The target is the Gly-Xaa-Xaa repeat protein from the Bacillus cereus group.

Target sequence: MSHYNDSQNKFSKPCFPSSAGRIPNTPSIPVTKAQLRTFRAIIIDLTKIIPKLFANPSPQNIEDLIDTLNLLSKFICSLDATSSLKAQGLAIIKNLITILKNPTFVASAVFIELQNLINYLLSITKLFRIDPCTLQELLKLIAALQTALVNSASFIQGPTGPSFPIATIVVTNNIQQTVLQFNNFIFSTAINVNNIIFNGTDTVTVINGGIYVISVSISTTAPGCAPLGVGISINGAVATDNFSSNLIGDSLSFTTIETLAAGANISVQSTLNEITIPATGNTNIRLTVFRIA

Starting design, a 77-residue minibinder: MTKEERKKLKEEELEEVWRQMLELFKEFIEQAIKENGGKPERIGGHLHFKLSKEDNDKFMAKLMELEDRYAEIQAMQ

All structures and binding outcomes here are computed predictions that experiments would have to confirm.

In the first step, what does M21F/K50R do to the starting design?

Predicted affinity falls sharply. In the binder's first helix, M21 rests against target F290, while loop residue K50 only grazes target F243 and S245. The variant cannot be placed reliably on the target, so its contacts are unknown. A rigid ring may fit beside F290 less easily than flexible methionine, but the effects of the two swaps cannot be separated.

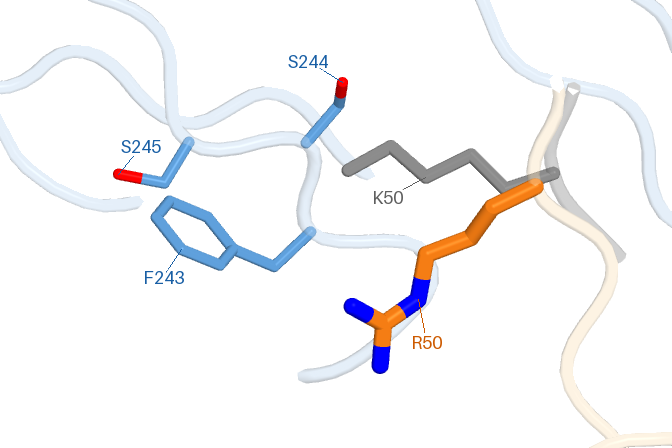
K50R is overlaid on the earlier pose near target F243, S244 and S245, with the old side chain gray, the new one orange and target residues blue. Each close-up shows one of several predicted models, with close polar atoms joined by dashes; only those that persist from model to model count as bonds in the text.

How does the starting design respond to E30S/M64D?

The pair is predicted to be very damaging. Binder E30, in the first helix, hardly reaches target N151, whereas M64, in the second helix, lies against target R286. No dependable binding mode emerges after the swaps. Aspartate might seem a natural partner for arginine, but it may be too short and polar to replace methionine's packing.

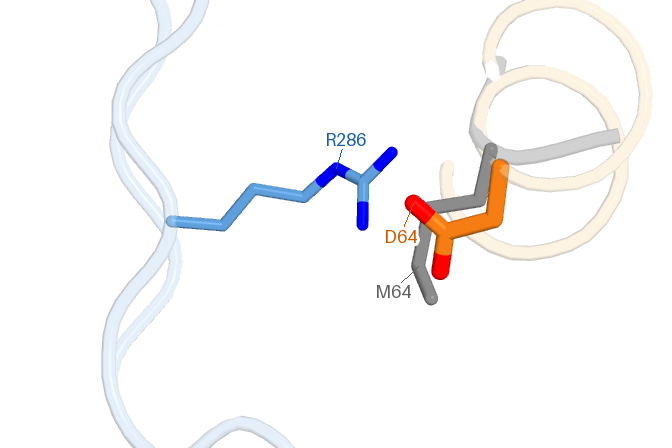
M64D is overlaid on the earlier pose beside target R286.

What follows from E30K/E67D?

Predicted binding is much weaker, and the variant's placement is uncertain. Binder E67, in the second helix, normally touches target V170, forms a salt bridge with R286, and hydrogen-bonds to T288 and, through its backbone, to N192. Aspartate keeps the charge but is one carbon shorter, which could strain this network. Reversing the charge at peripheral binder position 30 may also contribute.

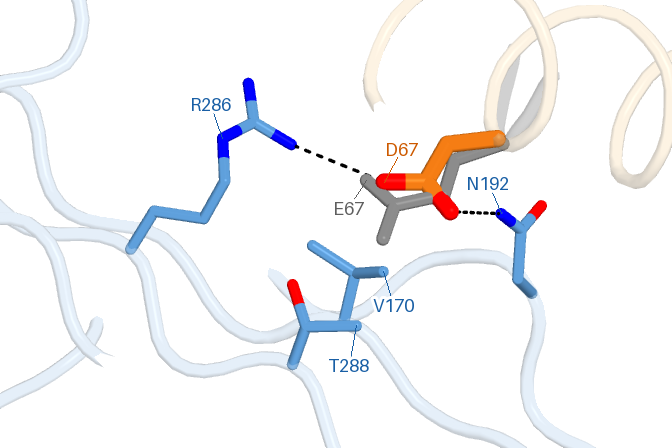
E67D is shown with target V170, N192, R286 and T288.

What is the effect of W18F/L63A?

Predicted affinity falls steeply. Binder W18, in the first helix, spreads across target Q157, P162, F164 and I166, while L63 in the second helix just brushes target T288. Both swaps remove nonpolar surface, a plausible cost, though there is no trustworthy model of the new complex to confirm it.

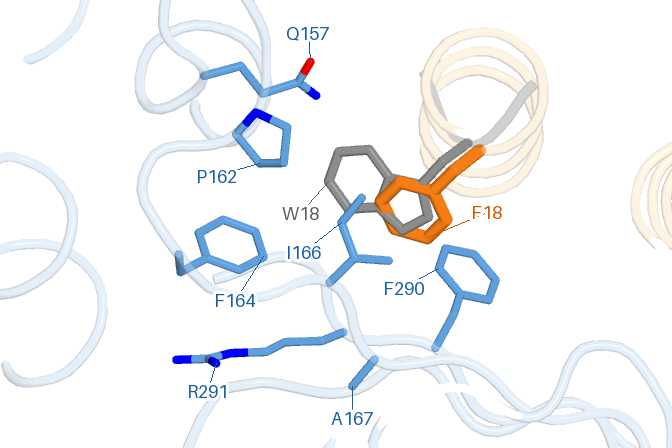
W18F is overlaid on the earlier pose among target Q157, P162, F164 and I166.

How does K50E/E67R fare?

This step is predicted to be highly damaging and leaves the binding mode unresolved. Both swaps reverse a charge, one at the lightly engaged binder K50 and the other at binder E67, the salt-bridge partner of target R286. An arginine facing R286 would probably replace attraction with repulsion.

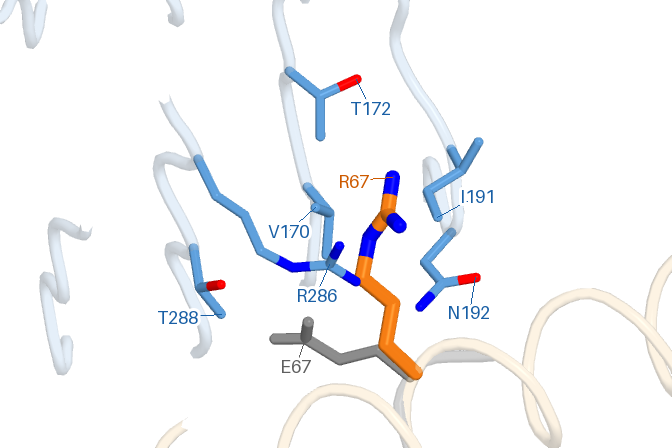
E67R is overlaid on the earlier pose near target V170, N192, R286 and T288.

What happens with L47F/Y70R?

Predicted binding is far weaker. Binder L47, on the second strand, nestles against target L122, I142 and A143. Binder Y70, in the second helix, contacts target T168 and N192 and hydrogen-bonds to N194. The variant has no reliable placement, so crowding by phenylalanine and loss of the tyrosine's contacts are both only possible explanations.

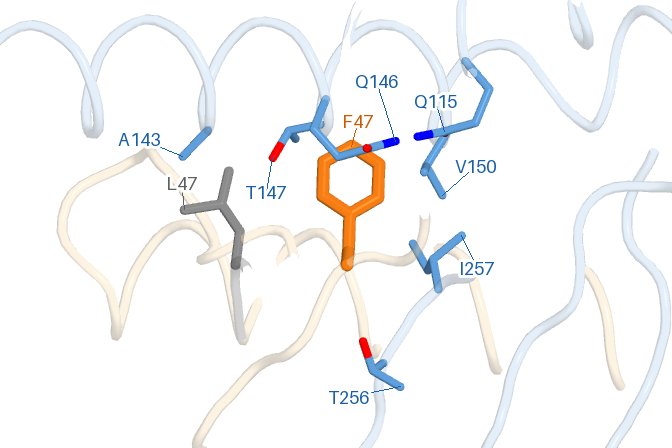
L47F is overlaid on the earlier pose near target A143, Q146, T147 and T256.

Where does E15K/L47Y lead?

Predicted affinity falls, and the starting sequence remains the best design so far. Binder E15, in the first helix, lies against target P162 and I166, but neither new side chain can be located with confidence. A second aromatic replacement for binder L47 hints that its nonpolar patch prefers leucine's size and shape, although each came with another swap.

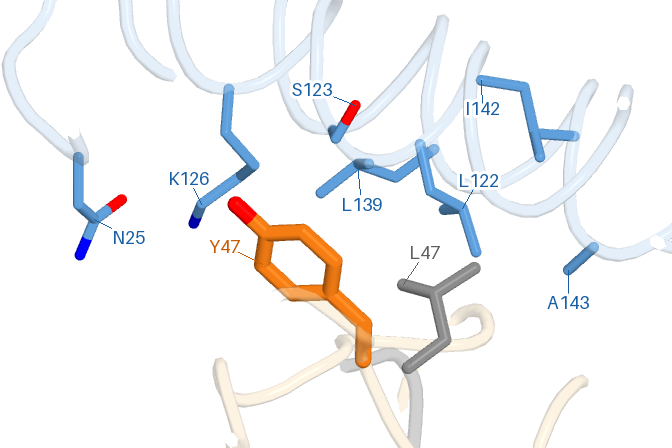
L47Y is shown with target L122, K126, L139, I142 and A143.

What does R19N/G44N change?

Predicted binding is weaker. Binder position 19, in the first helix, stays at the fringe of the target loop around Q157 and G161. In a binder loop, N44 makes firmer contact than glycine did, meeting target T240 and hydrogen-bonding to the D241 backbone. However, the binder shifts, and its W18, K26 and L47 lose contact with target Q157, N151 and L122, respectively. These losses may outweigh the local gain.

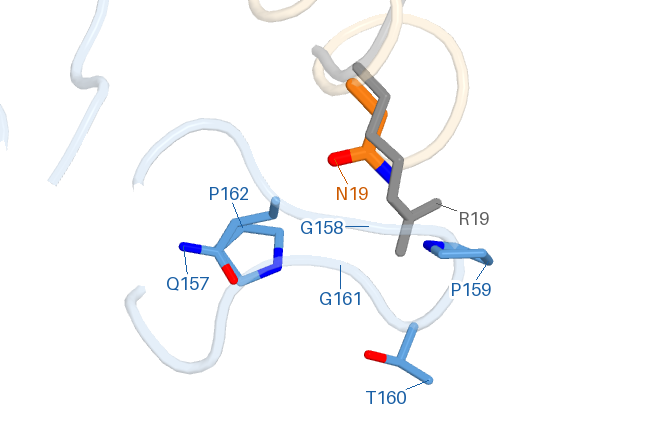
R19N is shown beside the target stretch from Q157 to P162.

What comes of E15R/W18Y?

Predicted affinity rises sharply, making this the best design so far. Binder R15 keeps the contact with target P162 and adds a hydrogen bond to its backbone. Binder Y18 retains tryptophan's contacts with target P162, F164 and I166, gives up Q157, and reaches T168 and F290. It also hydrogen-bonds to the backbones of target A167 and R291.

Tyrosine may suit this site because its ring covers nonpolar surface while its hydroxyl can both donate and accept a hydrogen bond. The whole binder also shifts, and neither swap can be credited alone. Both are carried forward.

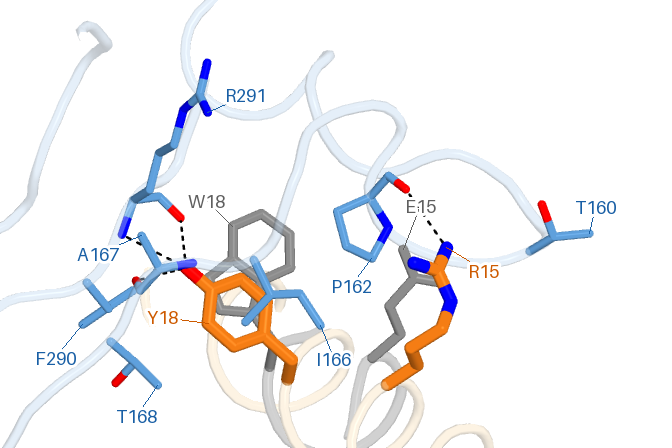
W18Y and E15R are shown with target P162, I166, A167, T168, F290 and R291.

With R15 and Y18 in place, what does L22F/F25N do?

The swaps are predicted to be severely damaging. Both lie in the binder's first helix, where L22 touches target Q157, P162, F164 and I292, and F25 covers target V213, I257 and I292. No convincing complex is found for the variant. Small, polar asparagine is probably a poor match for that hydrophobic sheet surface, and a ring at binder position 22 may add crowding.

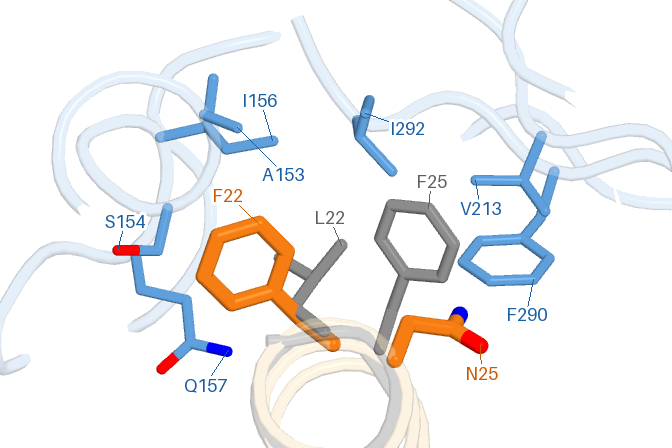
F25N and L22F are overlaid on the earlier pose near target Q157, V213, F290 and I292.

How does F25W/Q74L compare with the best design so far?

Its predicted binding is weaker. Binder W25 keeps phenylalanine's partners and extends to target T255 and F290. Near the end of the second helix, however, binder L74 cannot make glutamine's hydrogen bond to the target V193 backbone and only skims N192. The lost bond may be the cost, or the larger ring may fit less comfortably despite touching more of the target.

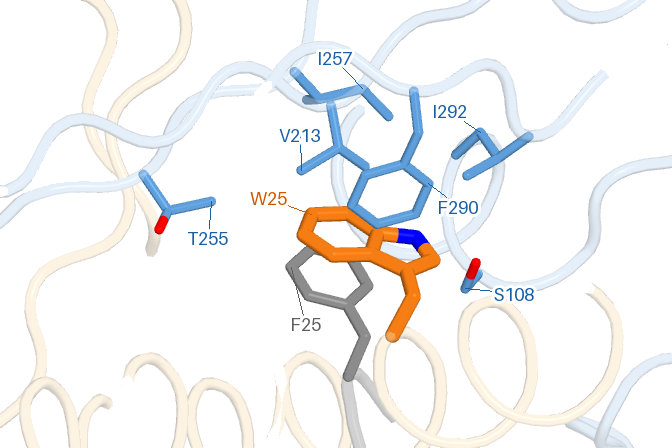
F25W is shown with target V213, T255, I257, F290 and I292.

What is the result of L22N/H46N?

Predicted affinity falls a long way. Binder N22 hydrogen-bonds to target Q157 but gives up leucine's contacts with P162, F164 and I292. On the second strand, binder N46 keeps histidine's hydrogen bond to target E258 and adds one to D241, and the binder shifts. The new polar bonds may not repay the lost hydrophobic packing, since exposed polar groups already bond well with water.

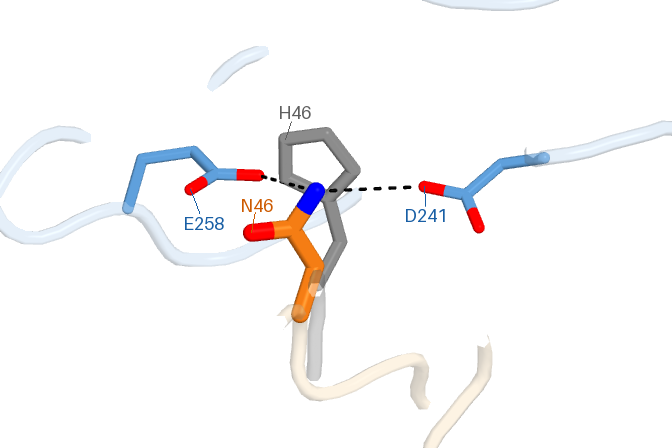
H46N is shown with target D241 and E258, with the old binder overlaid on the new pose.

How does M21N/Q74Y turn out?

Predicted binding is much weaker, with no well-defined arrangement on the target. The swaps remove the binder methionine that meets target F290 and the glutamine that bonds to the target V193 backbone. Each position has now changed in two unfavorable steps, which suggests that the original residues are useful without showing which matters more.

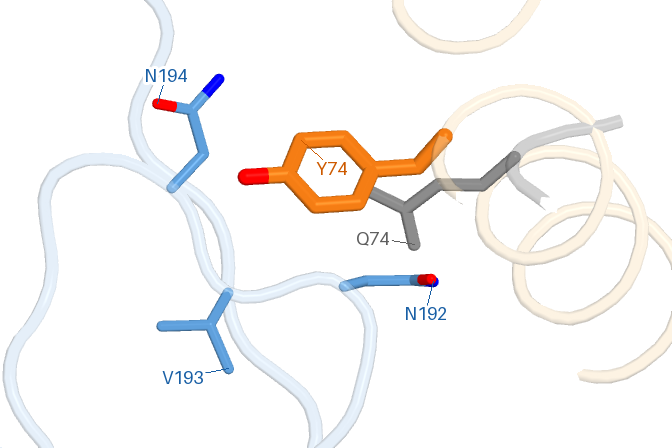
Q74Y is shown with target N192, V193 and N194.

What does R42I/E67D bring?

It is predicted to be strongly damaging. On the binder's first strand, I42 trades arginine's salt bridge with target E113 for packing against L122 and K126. Binder D67 still engages target V170, N192 and R286, but loses both its packing and its hydrogen bond with T288. The neighboring binder D68 also loses a salt bridge to target R286. This again suggests that glutamate's reach matters, although the effect of E67D is not isolated.

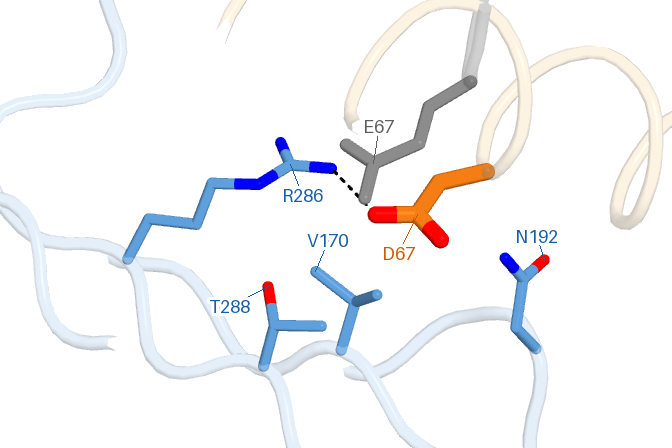
E67D is shown among target V170, N192, R286 and T288.

What happens when Y18W/A71T is introduced?

Predicted affinity falls markedly. The restored binder W18 hydrogen-bonds to the target R291 backbone but lacks tyrosine's bond to A167 and its contacts with P162, T168 and F290. As the binder moves, its R15 loses the bond to target P162. Binder T71, in the second helix, keeps a backbone bond to target N192 and adds another hydrogen bond there, so losing tyrosine looks the likelier cause.

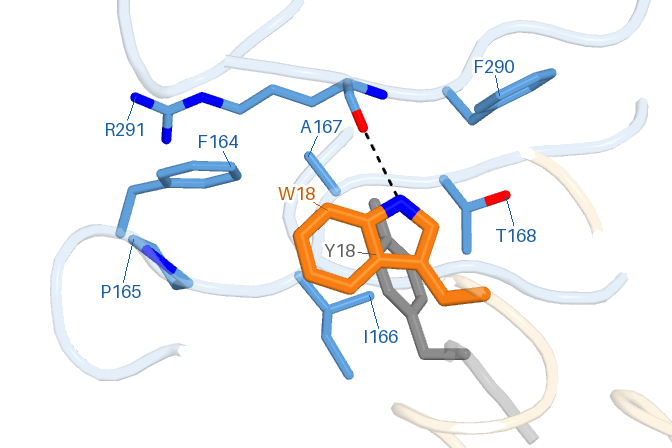
Y18W is shown with target F164, I166, A167, T168, F290 and R291.

What effect does F28H/R42K have?

The pair is predicted to be advantageous and joins R15 and Y18 in the best design so far. In the first helix, binder H28 preserves phenylalanine's contact with target T255 and adds a hydrogen bond, so a polar ring may better suit this threonine. Binder K42 loses arginine's salt bridge to target E113 and finds no lasting partner. The binder also resettles, bringing its L22, F25 and K26 against target A153, S215 and V150, respectively, while some loop contacts lapse. The gain could come from either swap or from this adjustment.

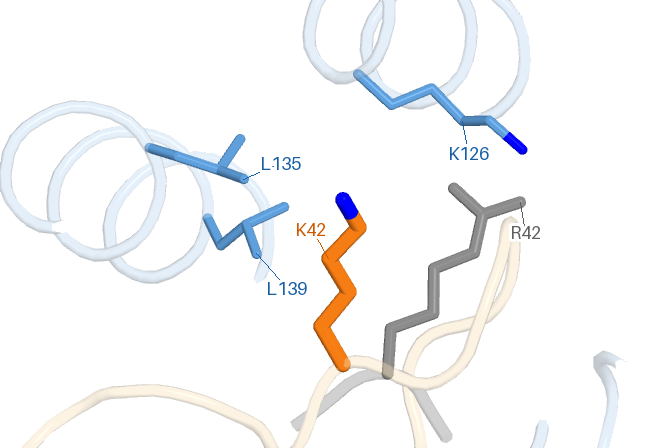
R42K is shown near target K126, L135 and L139, with the old binder overlaid on the new pose.

With H28 and K42 also in place, how does G44N/E67Q fare?

Predicted binding is weaker, so these swaps are not kept. Binder N44 meets target T240 and hydrogen-bonds to D241, where glycine made little contact. Binder Q67 retains hydrogen bonds to target N192 and T288, but the salt bridge to R286 becomes a hydrogen bond from a neutral side chain. The lost charge may explain the decline, though G44N has now appeared in two unfavorable steps and could share responsibility.

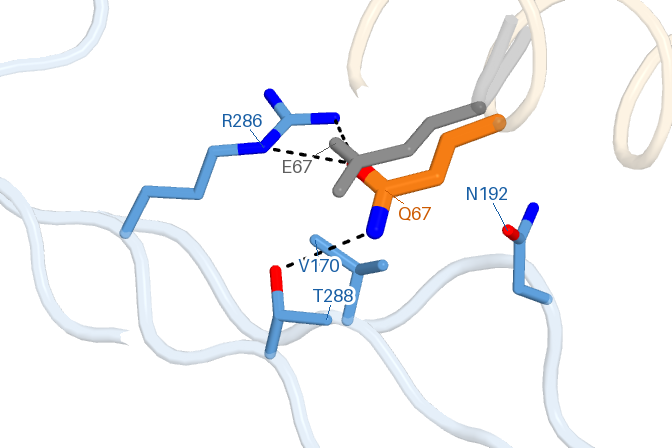
E67Q is shown with target V170, N192, R286 and T288.

The best design overall carries E15R/W18Y/F28H/R42K. Its predicted binding is much stronger than that of the starting design, and its interface is modelled with confidence.

Final sequence: MTKEERKKLKEEELREVYRQMLELFKEHIEQAIKENGGKPEKIGGHLHFKLSKEDNDKFMAKLMELEDRYAEIQAMQ

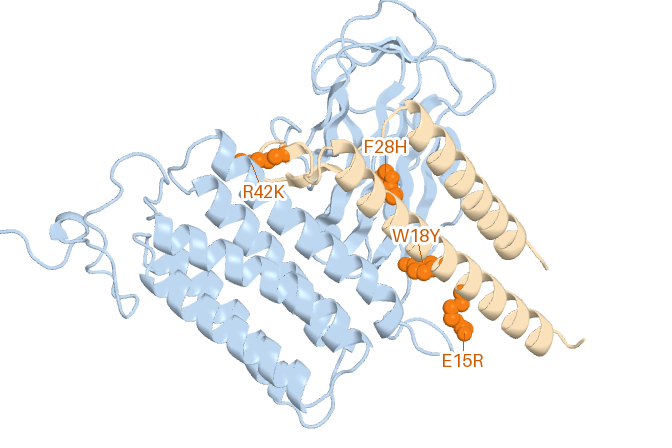
The final complex has the target in pale blue and the binder in pale orange, with side chains that differ from the start as orange spheres.

The predictions favor a first helix that combines hydrophobic packing with well-placed hydrogen bonds. Binder M21, L22 and F25 supply nonpolar side chains for the target surface around V213, F290 and I292. Binder Y18 provides a ring whose hydroxyl can reach the target backbone at A167 and R291, and binder H28 offers a polar ring to target T255. These two are favored alongside binder R15 and K42, whose separate contributions are unknown.

Elsewhere on the binder, the predictions favor leucine at 47 against target L122 and A143, methionine at 64 against R286, and glutamate at 67, with the charge and length to engage both R286 and T288. Binder Y70 and Q74 add hydrogen bonds to the target loop at N194 and V193. Although every swap was tested in a pair, the results argue against small polar residues at binder positions 21, 22 and 25, aromatic rings at 47, asparagine at 44, and shortening, neutralizing or reversing the charge of E67. They also caution against gaining a hydrogen bond at the expense of established packing.